Biochemist: The target is macrocin O-methyltransferase from Caulobacter endophyticus, possibly just one domain of it.

Target sequence: MSRELDSQNIIEFGSWAGVNAIFLATALAELYPDAKVYALDTYEGMPTVDEQYDMVEAGRFQVEGGIEGIRAYASSLGLKNIEFVQGLFQDTLPPLLATGVKFGLAHVDADIYSACKYAQDTVWPSLVKGAYITYDDPLDSTNMGAMQALEEMIVERDIRTEQMFPHPVLRAHL

Starting design, a 73-residue minibinder: MKLSPEEMFELAKRVFAKVFGFDDDDDDFDFDDLDEVSKYLFKLFQQYLQLVNNAMNGDVPDDSGIFFVRKLD

Backbone model:
């Protein structure tokens, strides 16, 4: 059996990461009481069509007002283990990492290549041994920027096959 | 700590109840009574929680449609 990681902190990069982070923080409060979720986003745009369908069509998660609405909702749930960090990653990530925080998981859900590339490259030194970077299905055509950024990281850091799942070549069956 | 699929299902139910305002005094929460979109969201969340829990315990995640890169050092 594998050992637990040295950190259970989670960082999420994405346009609606704050919403997903509320669910994660609620679960983490039970699983890992000392862990925090950091949700980095500009919080200025509408959700993507897929994200909008997932949250709005449920009718049960209706948070408006951008980051202030999300902060108010988290506060209403009594959450103490979540931080919503507003801004461009280039402005928000370096000061956050300078605090010395380490992560067991980083989730990259940014829409464009340059954001994915910056996030994954900049967070890497702050990941603990055994930590994961996760991406939504980067082979999906709507997420091509993430796949390009991931491919560059694989080459630049000499990521081996046992470090990846699923392996990109195995999913490309045409 | 590592949760079984049954324990993860129960955790997901509690999180959904809290976040969506279900009655958490009634522990006969029935997945089949959810509307179709809520069932979809619950399944996505449950899968993601299992993935996160497995990752935090150093396990390789199962096929979830999400790519993982593990940092070995």
């Amino acid at each position: 059996m594998s050992r637990e990681l040295d950190s259970q902190n989670i960082i999420e990069f994405g346009s609606w990461a704050g919403v997903n982070a509320i669910f994660l923080a609620t679960a983490l409060a039970e699983l890992y009481p000392d862990a925090k979720v950091y949700a980095l986003d500009t919080y200025e745009g509408m959700p993507t069509v897929d994200e909008q369908y997932d949250m709005v069509e449920a009718g049960r998660f209706q948070v408006e007002g951008g980051i202030e609405g999300i902060r108010a909702y988290a506060s209403s749930l009594g959450l103490k283990n979540i931080e919503f960090v507003q801004g461009l990653f280039q402005d928000t990530l370096p000061p956050l990492l300078a605090t010395g925080v380490k992560f067991g998981l980083a989730h990259v859900d940014a829409d464009i290549y340059s954001a994915c590339k910056y996030a994954q490259d900049t967070v890497w030194p702050s990941l603990v041994k055994g930590a994961y970077i996760t991406y939504d299905d980067p082979l999906d055509s709507t997420n091509m920027g993430a796949m390009q950024a991931l491919e560059e990281m694989i080459v630049e850091r000499d990521i081996r096959t046992e470090q990846m799942f699923p392996h990109p070549v195995l999913r490309a069956h045409l | 700590m590592k949760l079984s699929p049954e324990e993860m299902f129960e955790l997901a139910k509690r999180v959904f109840a809290k976040v969506f305002g279900f009655d958490d005094d009634d522990d006969d929460f029935d997945f089949d009574d959810l509307d179709e979109v809520s069932k979809y969201l619950f399944k996505l969340f449950q899968q993601y929680l299992q993935l996160v829990n497995n990752a935090m315990n150093g396990d390789v995640p199962d096929d979830s449609g999400i790519f993982f890169v593990r940092k070995l050092d």

Where does the binder sit?

Structural biologist: Its two helices cover a largely nonpolar surface around target Phe23, Ala27 and Leu31, while its C-terminal strand pairs with the target strand running from Gly130 to Tyr135. Everything said here about structures and binding is computed, not measured.

Biochemist: Each round of replacements in the binder starts from the best design so far. What comes of Val15→Pro with Phe67→Arg?

Structural biologist: The pair is predicted to be strongly deleterious. Arg67 keeps its backbone hydrogen bond to target Tyr135 but loses the phenylalanine's packing against target Pro138, Leu139, Pro168 and Arg171. Pro15 retains valine's contacts, although proline tends to disrupt helices. Either could be responsible.

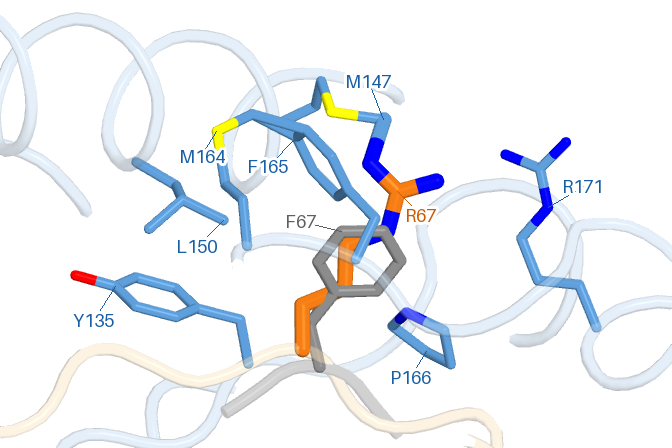
Phe67→Arg near target Tyr135, Leu150 and Pro166, with the old side chain gray, the new one orange and target residues blue. These views use one predicted model apiece and draw its polar contacts as dashes; the discussion ignores those that don't recur across predictions.

Biochemist: And Met1→Gly, Phe20→Leu, Tyr40→Gln and Phe68→Gln?

Structural biologist: These are predicted to be neutral. The binder shifts, Leu20 retains only target Arg60, and Gln68 leaves target Tyr132, Thr134 and Phe165. Gly1 hardly reaches the target, and position 40 has no stable contact either way. New hydrogen bonds, including binder Tyr48 to target Thr134, may compensate.

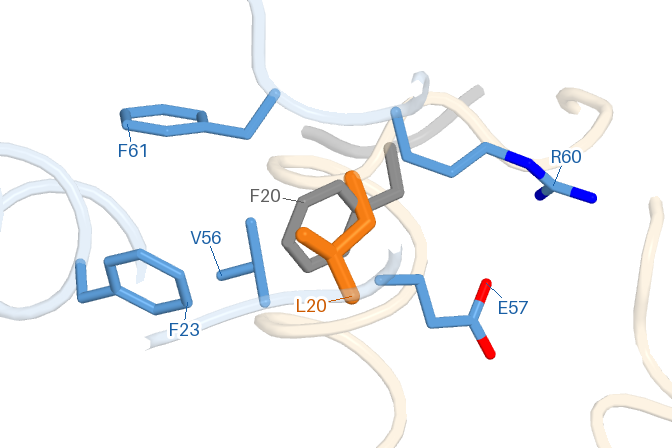
Phe20→Leu beside target Phe23, Arg60 and Phe61.

Biochemist: What about Leu11→Ile, Asn57→Ala, Asp62→Met and Val69→Tyr?

Structural biologist: That set is computed to be highly unfavorable, and no reliable binding arrangement emerges. Binder Val69 had nestled against target Trp124, Met153 and Ile159, where tyrosine may be too bulky. Binder Leu11's packing on target Glu30 and Leu31 could also be at stake.

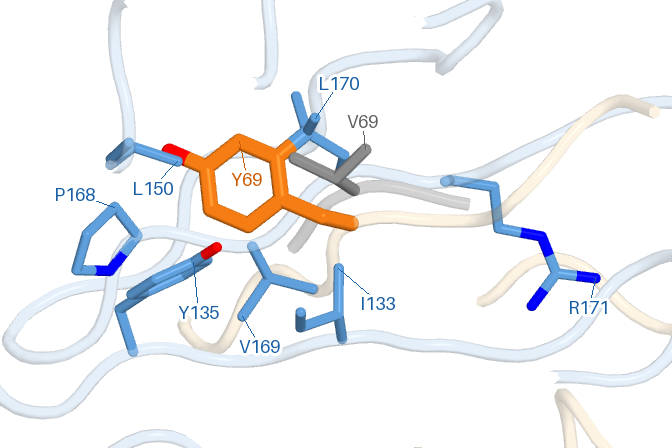
Val69→Tyr with target Ile133, Tyr135 and Leu150.

Biochemist: How do Asn53→Glu and Lys71→Arg fare?

Structural biologist: They are predicted to be tolerated, without gain. Glu53 preserves the hydrogen bond to target Tyr32. Arg71, like lysine, donates hydrogen bonds to the backbone of target Trp124 and Leu127, and it adds Pro125. Both seem to do their predecessors' jobs.

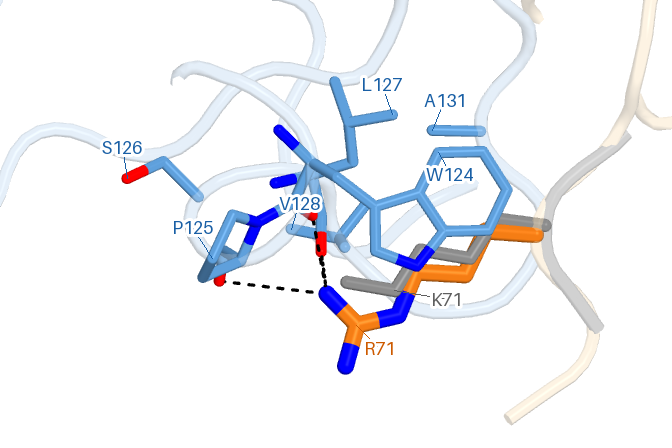
Lys71→Arg beside target Trp124, Pro125 and Leu127.

Biochemist: Next come Arg14→His, Phe20→Trp, Arg70→Tyr and Lys71→Ala.

Structural biologist: Together they are predicted to be damaging. His14 reduces a salt bridge with target Glu30 to a hydrogen bond and packing. The binder moves, Tyr70 leaves target Gly130, Tyr132 and Gln163, and Ala71 loses all of lysine's contacts. Trp20 adds target Gly59, apparently too little to offset the loosened strand.

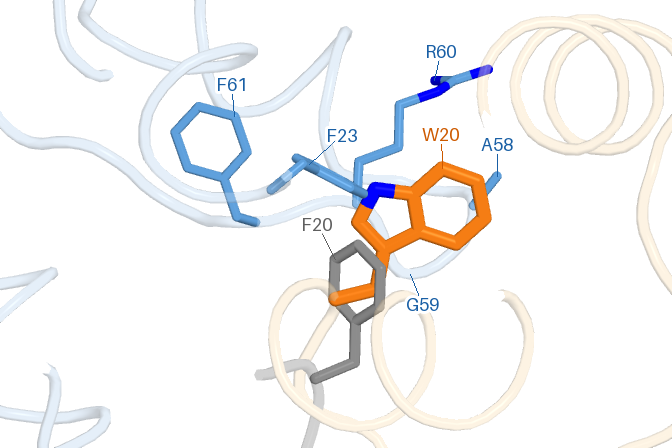
Phe20→Trp among target Phe23, Gly59, Arg60 and Phe61.

Biochemist: What happens with Val19→Ala, Leu49→Val, Ile66→Glu and Leu72→Ala?

Structural biologist: The predicted effect is severely deleterious, leaving the binder without a credible placement. Binder Val19 had touched target Phe23, Thr26, Phe61 and Tyr73, while binder Leu49, Ile66 and Leu72 lay against target Ala27, Thr134 and Gln163, respectively. Shrinking or charging them all probably removes too much nonpolar packing.

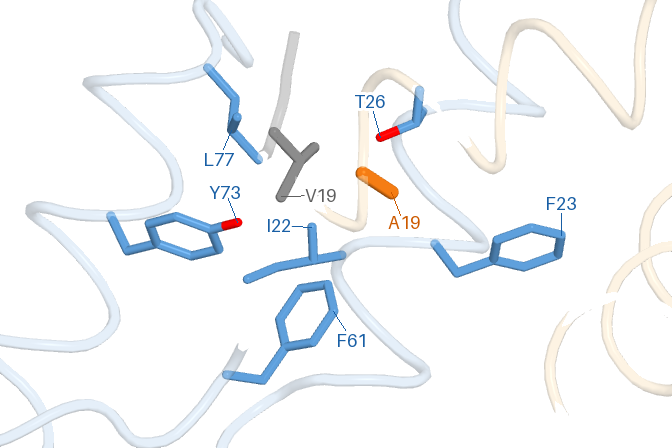
Val19→Ala amid target Phe23, Thr26, Phe61 and Tyr73.

Biochemist: And Asn53→Tyr with Ala55→Ile?

Structural biologist: This pair is computed to be favorable and becomes the best design so far. Tyr53 trades a hydrogen bond with target Tyr32 for packing against both that ring and target Leu31. Ile55 offers target Tyr132 a larger hydrophobic side chain than alanine did. Both plausibly bury more nonpolar surface, though their contributions cannot be separated.

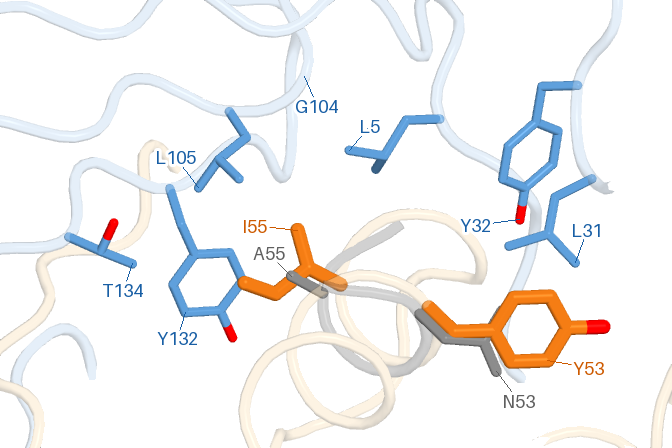
Asn53→Tyr and Ala55→Ile with target Leu31, Tyr32 and Tyr132.

Biochemist: With those carried forward, what about Leu49→Tyr and Lys71→Arg?

Structural biologist: They are predicted to be very damaging, with no dependable complex. Arg71 was accommodated earlier, in a slightly different design, so suspicion falls on Tyr49. Leucine there fits against target Phe23 and Ala27, where a phenol ring may lack room.

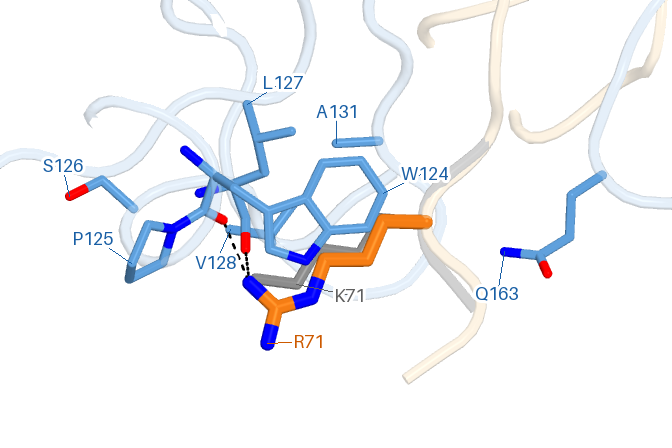
Lys71→Arg with target Trp124, Leu127 and Ala131.

Biochemist: Lys18→Arg and Phe45→Leu?

Structural biologist: The prediction is neutral. Arg18 reproduces lysine's packing and hydrogen bond to the backbone of target Leu77. Leu45 stays on target Phe23 and also reaches Asn20, so an aromatic ring seems unnecessary there.

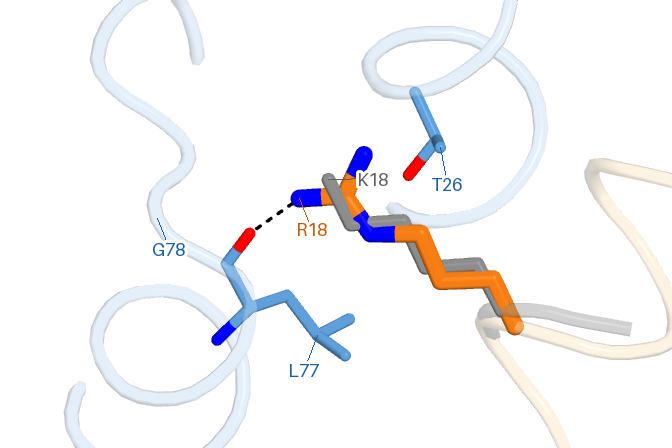
Lys18→Arg near target Thr26 and Leu77.

Biochemist: How about Lys18→Leu, Val19→Met, Pro61→Phe and Arg70→Phe?

Structural biologist: That combination is computed to be strongly unfavorable. Leu18 cannot make the side-chain hydrogen bond to target Leu77, and Met19 exchanges target Thr26 for Phe23. As the binder repositions, Phe70 abandons target Gly130 and Tyr132. Phe61 gains target Glu162 and Val169, but extra hydrophobic contact apparently cannot make up for the displacement.

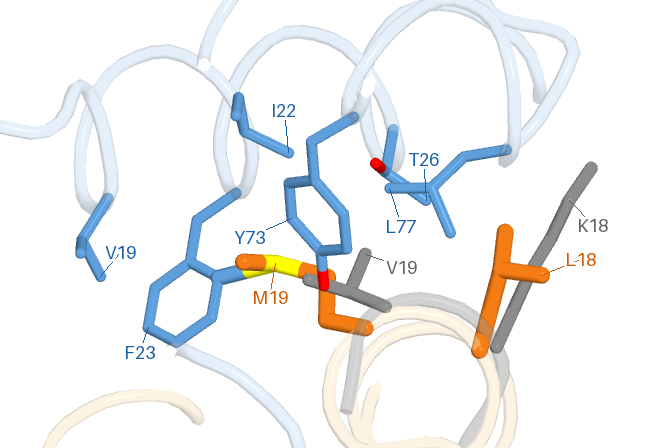
Val19→Met and Lys18→Leu near target Ile22, Phe23, Tyr73 and Leu77.

Biochemist: Then Phe16→Met, Phe45→Ile, Tyr53→Asn and Asp63→Ala?

Structural biologist: The round is predicted to be deleterious. Met16 loses target Phe23, which Ile45 still touches, and Ala63 only grazes the target. Asn53 returns to hydrogen bonding with target Tyr32 and gives up Leu31. That fits a preference for tyrosine without proving it.

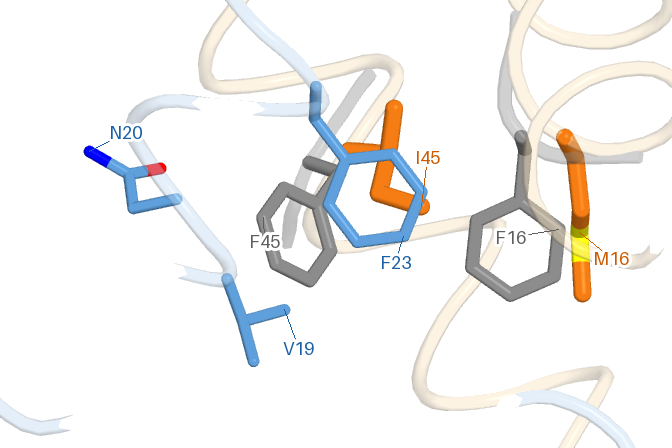
Phe45→Ile and Phe16→Met near target Val19, Asn20 and Phe23.

Biochemist: What do Phe22→Leu, Phe45→His, Tyr48→Met and Leu72→Phe do?

Structural biologist: They are predicted to be tolerated, leaving things level. Leu22 lets go of target Arg60, His45 stays against target Phe23, and Phe72 moves from target Gln163 to His173. Met48 keeps target Leu24 and packs on His107 instead of hydrogen bonding to it, suggesting that tyrosine's hydroxyl is dispensable.

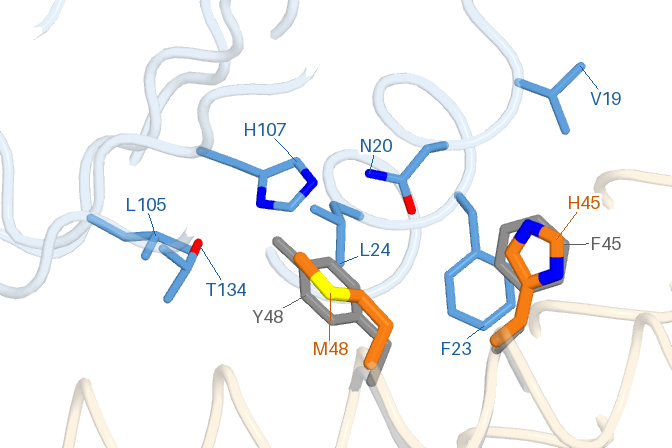
Tyr48→Met and Phe45→His beside target Phe23, Leu24 and His107.

Biochemist: And Tyr48→Leu with Phe68→Arg?

Structural biologist: A neutral result is predicted. Leu48 holds target Leu24 but loses His107. Arg68 still lies along target Tyr132 and Thr134, exchanging packing on Phe165 for a hydrogen bond to Gln163. Neither position appears to require a ring.

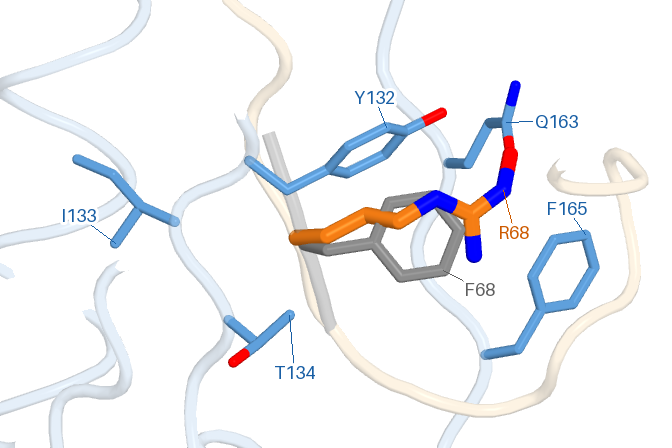
Phe68→Arg with target Tyr132, Thr134, Gln163 and Phe165.

Biochemist: What of Leu3→Ile and Leu41→Phe?

Structural biologist: Those are computed to be unfavorable. Ile3 keeps target Leu31, and Phe41 packs on target Met55 where leucine only brushed Asp54. Elsewhere binder Leu49 loses target Phe23, but binder Asp24 gains a salt bridge with target Arg60. The contacts do not clearly explain the decline.

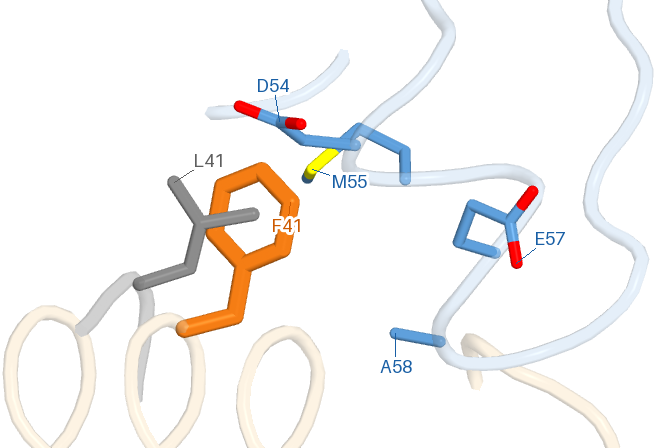
Leu41→Phe near target Asp54 and Met55.

Biochemist: Now Val15→Thr, Val37→Glu, Tyr48→Phe and Met56→Phe.

Structural biologist: Overall they are predicted to be neutral. Thr15 matches valine's contacts with target Phe23, Thr26 and Ala27. Phe48 packs on target Asn20, Leu24 and His107, and Phe56 extends methionine's packing to target Leu5 and Leu105. Glu37, however, puts negative charge near target Glu57, possibly cancelling any gain.

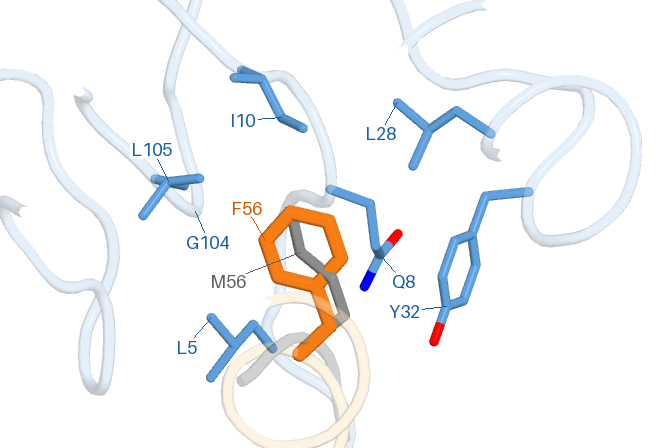
Met56→Phe among target Leu5, Ile10, Tyr32 and Leu105.

Biochemist: Leu3→Gly together with Phe68→Tyr?

Structural biologist: This is predicted to be damaging. Gly3 has no side chain to cover target Leu31, and Tyr68 keeps target Tyr132 and Thr134 but loses Phe165. Arg68 also lost that contact without a net penalty, so Gly3 is somewhat the likelier cause.

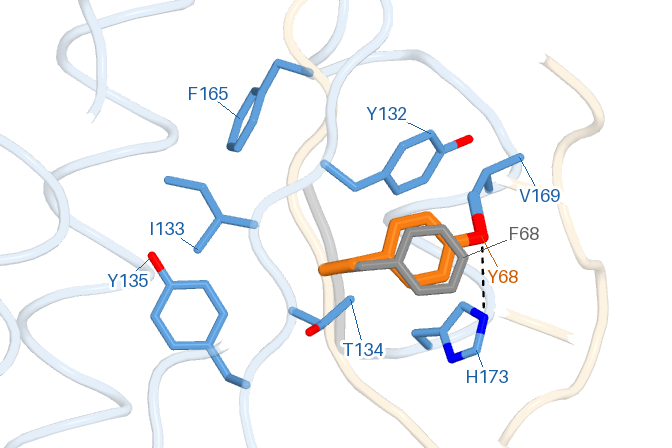
Phe68→Tyr with target Tyr132, Thr134 and Phe165.

Biochemist: How does the design respond to Val15→Ser, Phe45→Leu, Tyr48→Phe and Phe68→Gly?

Structural biologist: The set is predicted to be advantageous, giving a new best design so far. Ser15 keeps target Phe23 and Thr26, while binder Leu11 picks up the Ala27 contact it drops. Leu45 and Phe48 both reach target Asn20. Gly68 sheds its side-chain packing but makes a backbone hydrogen bond with target Phe165, which binder Pro61 now touches. Smaller residues may let the binder settle closer. Leu45 and Phe48 appeared in neutral rounds before, but no single replacement can be credited.

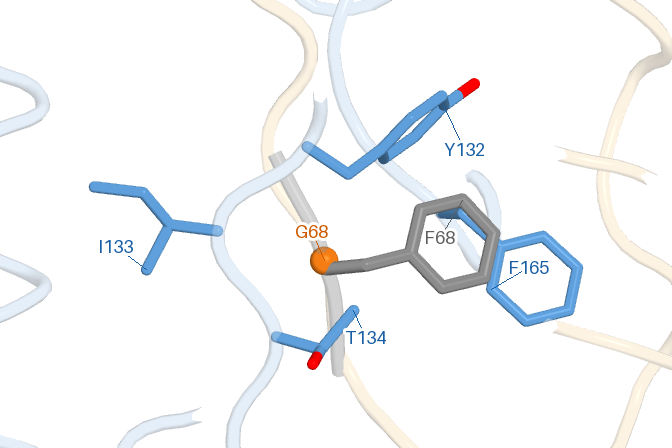
Phe68→Gly beside target Tyr132, Thr134 and Phe165.

Biochemist: Building on that, what about Phe16→Ala, Phe22→Met, Gly68→Ala and Lys71→Glu?

Structural biologist: They are computed to be highly unfavorable. The binder shifts: Ala16 touches target Phe23, Met22 nearly leaves target Arg60, and Ala68 and Glu71 have no lasting contacts. Glutamate cannot donate lysine's hydrogen bonds to the backbone oxygens of target Trp124 and Leu127, which may help dislodge the strand.

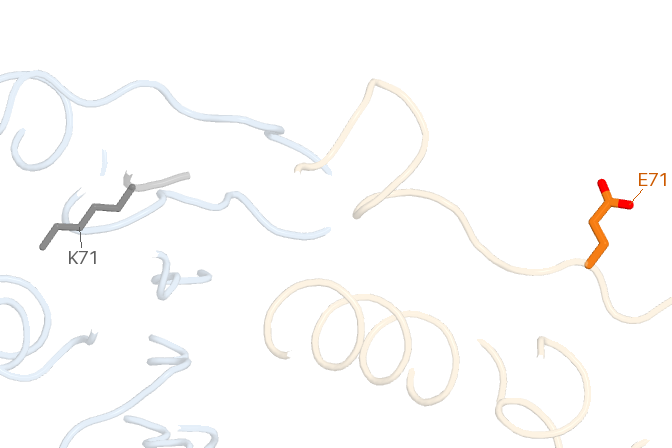
Lys71→Glu, with the old binder laid onto the new pose and no target residue close enough to draw.

Biochemist: Which design is best overall?

Structural biologist: The one carrying Val15→Ser, Phe45→Leu, Tyr48→Phe, Asn53→Tyr, Ala55→Ile and Phe68→Gly. It is predicted to be far better than the start, with a confidently modelled interface.

Final design: MKLSPEEMFELAKRSFAKVFGFDDDDDDFDFDDLDEVSKYLFKLLQQFLQLVYNIMNGDVPDDSGIFGVRKLD

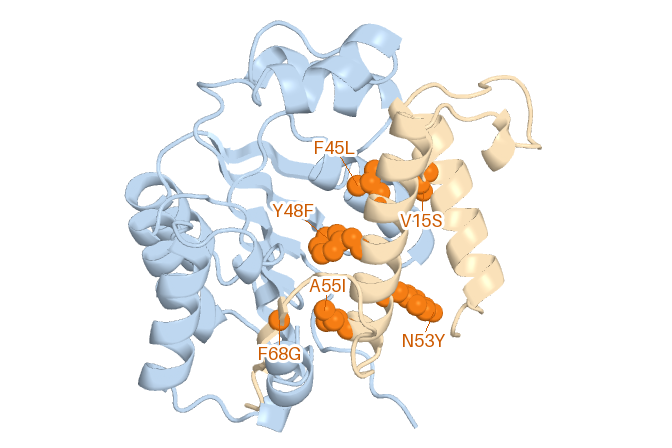
The final complex, with the target pale blue, the binder pale orange and side chains differing from the start as orange spheres.

Biochemist: So what does this target want from a binder?

Structural biologist: The predictions favor nonpolar helical contacts joined to a well-paired strand, though grouped replacements make each preference an inference. On the helices, they favor binder Val19 near target Thr26, Leu49 on target Phe23 and Ala27, and Tyr53 and Ile55 against target Tyr32 and Tyr132. Leucines at binder positions 3 and 11 cover target Leu31, and basic residues at 14 and 18 suit target Glu30 and the Leu77 backbone. Binder positions 45 and 48 accept varied side chains.

Along the strand, they favor Phe67 against target Pro138 and Leu150, compact Val69 against target Trp124, Arg70 along target Tyr132, and lysine or possibly arginine at 71. Position 68 needs no ring and is glycine in the best design. The predictions argue against proline in the first helix, tyrosine at 49 or 69, charge at 67, aromatics at 70, and alanine or glutamate at 71.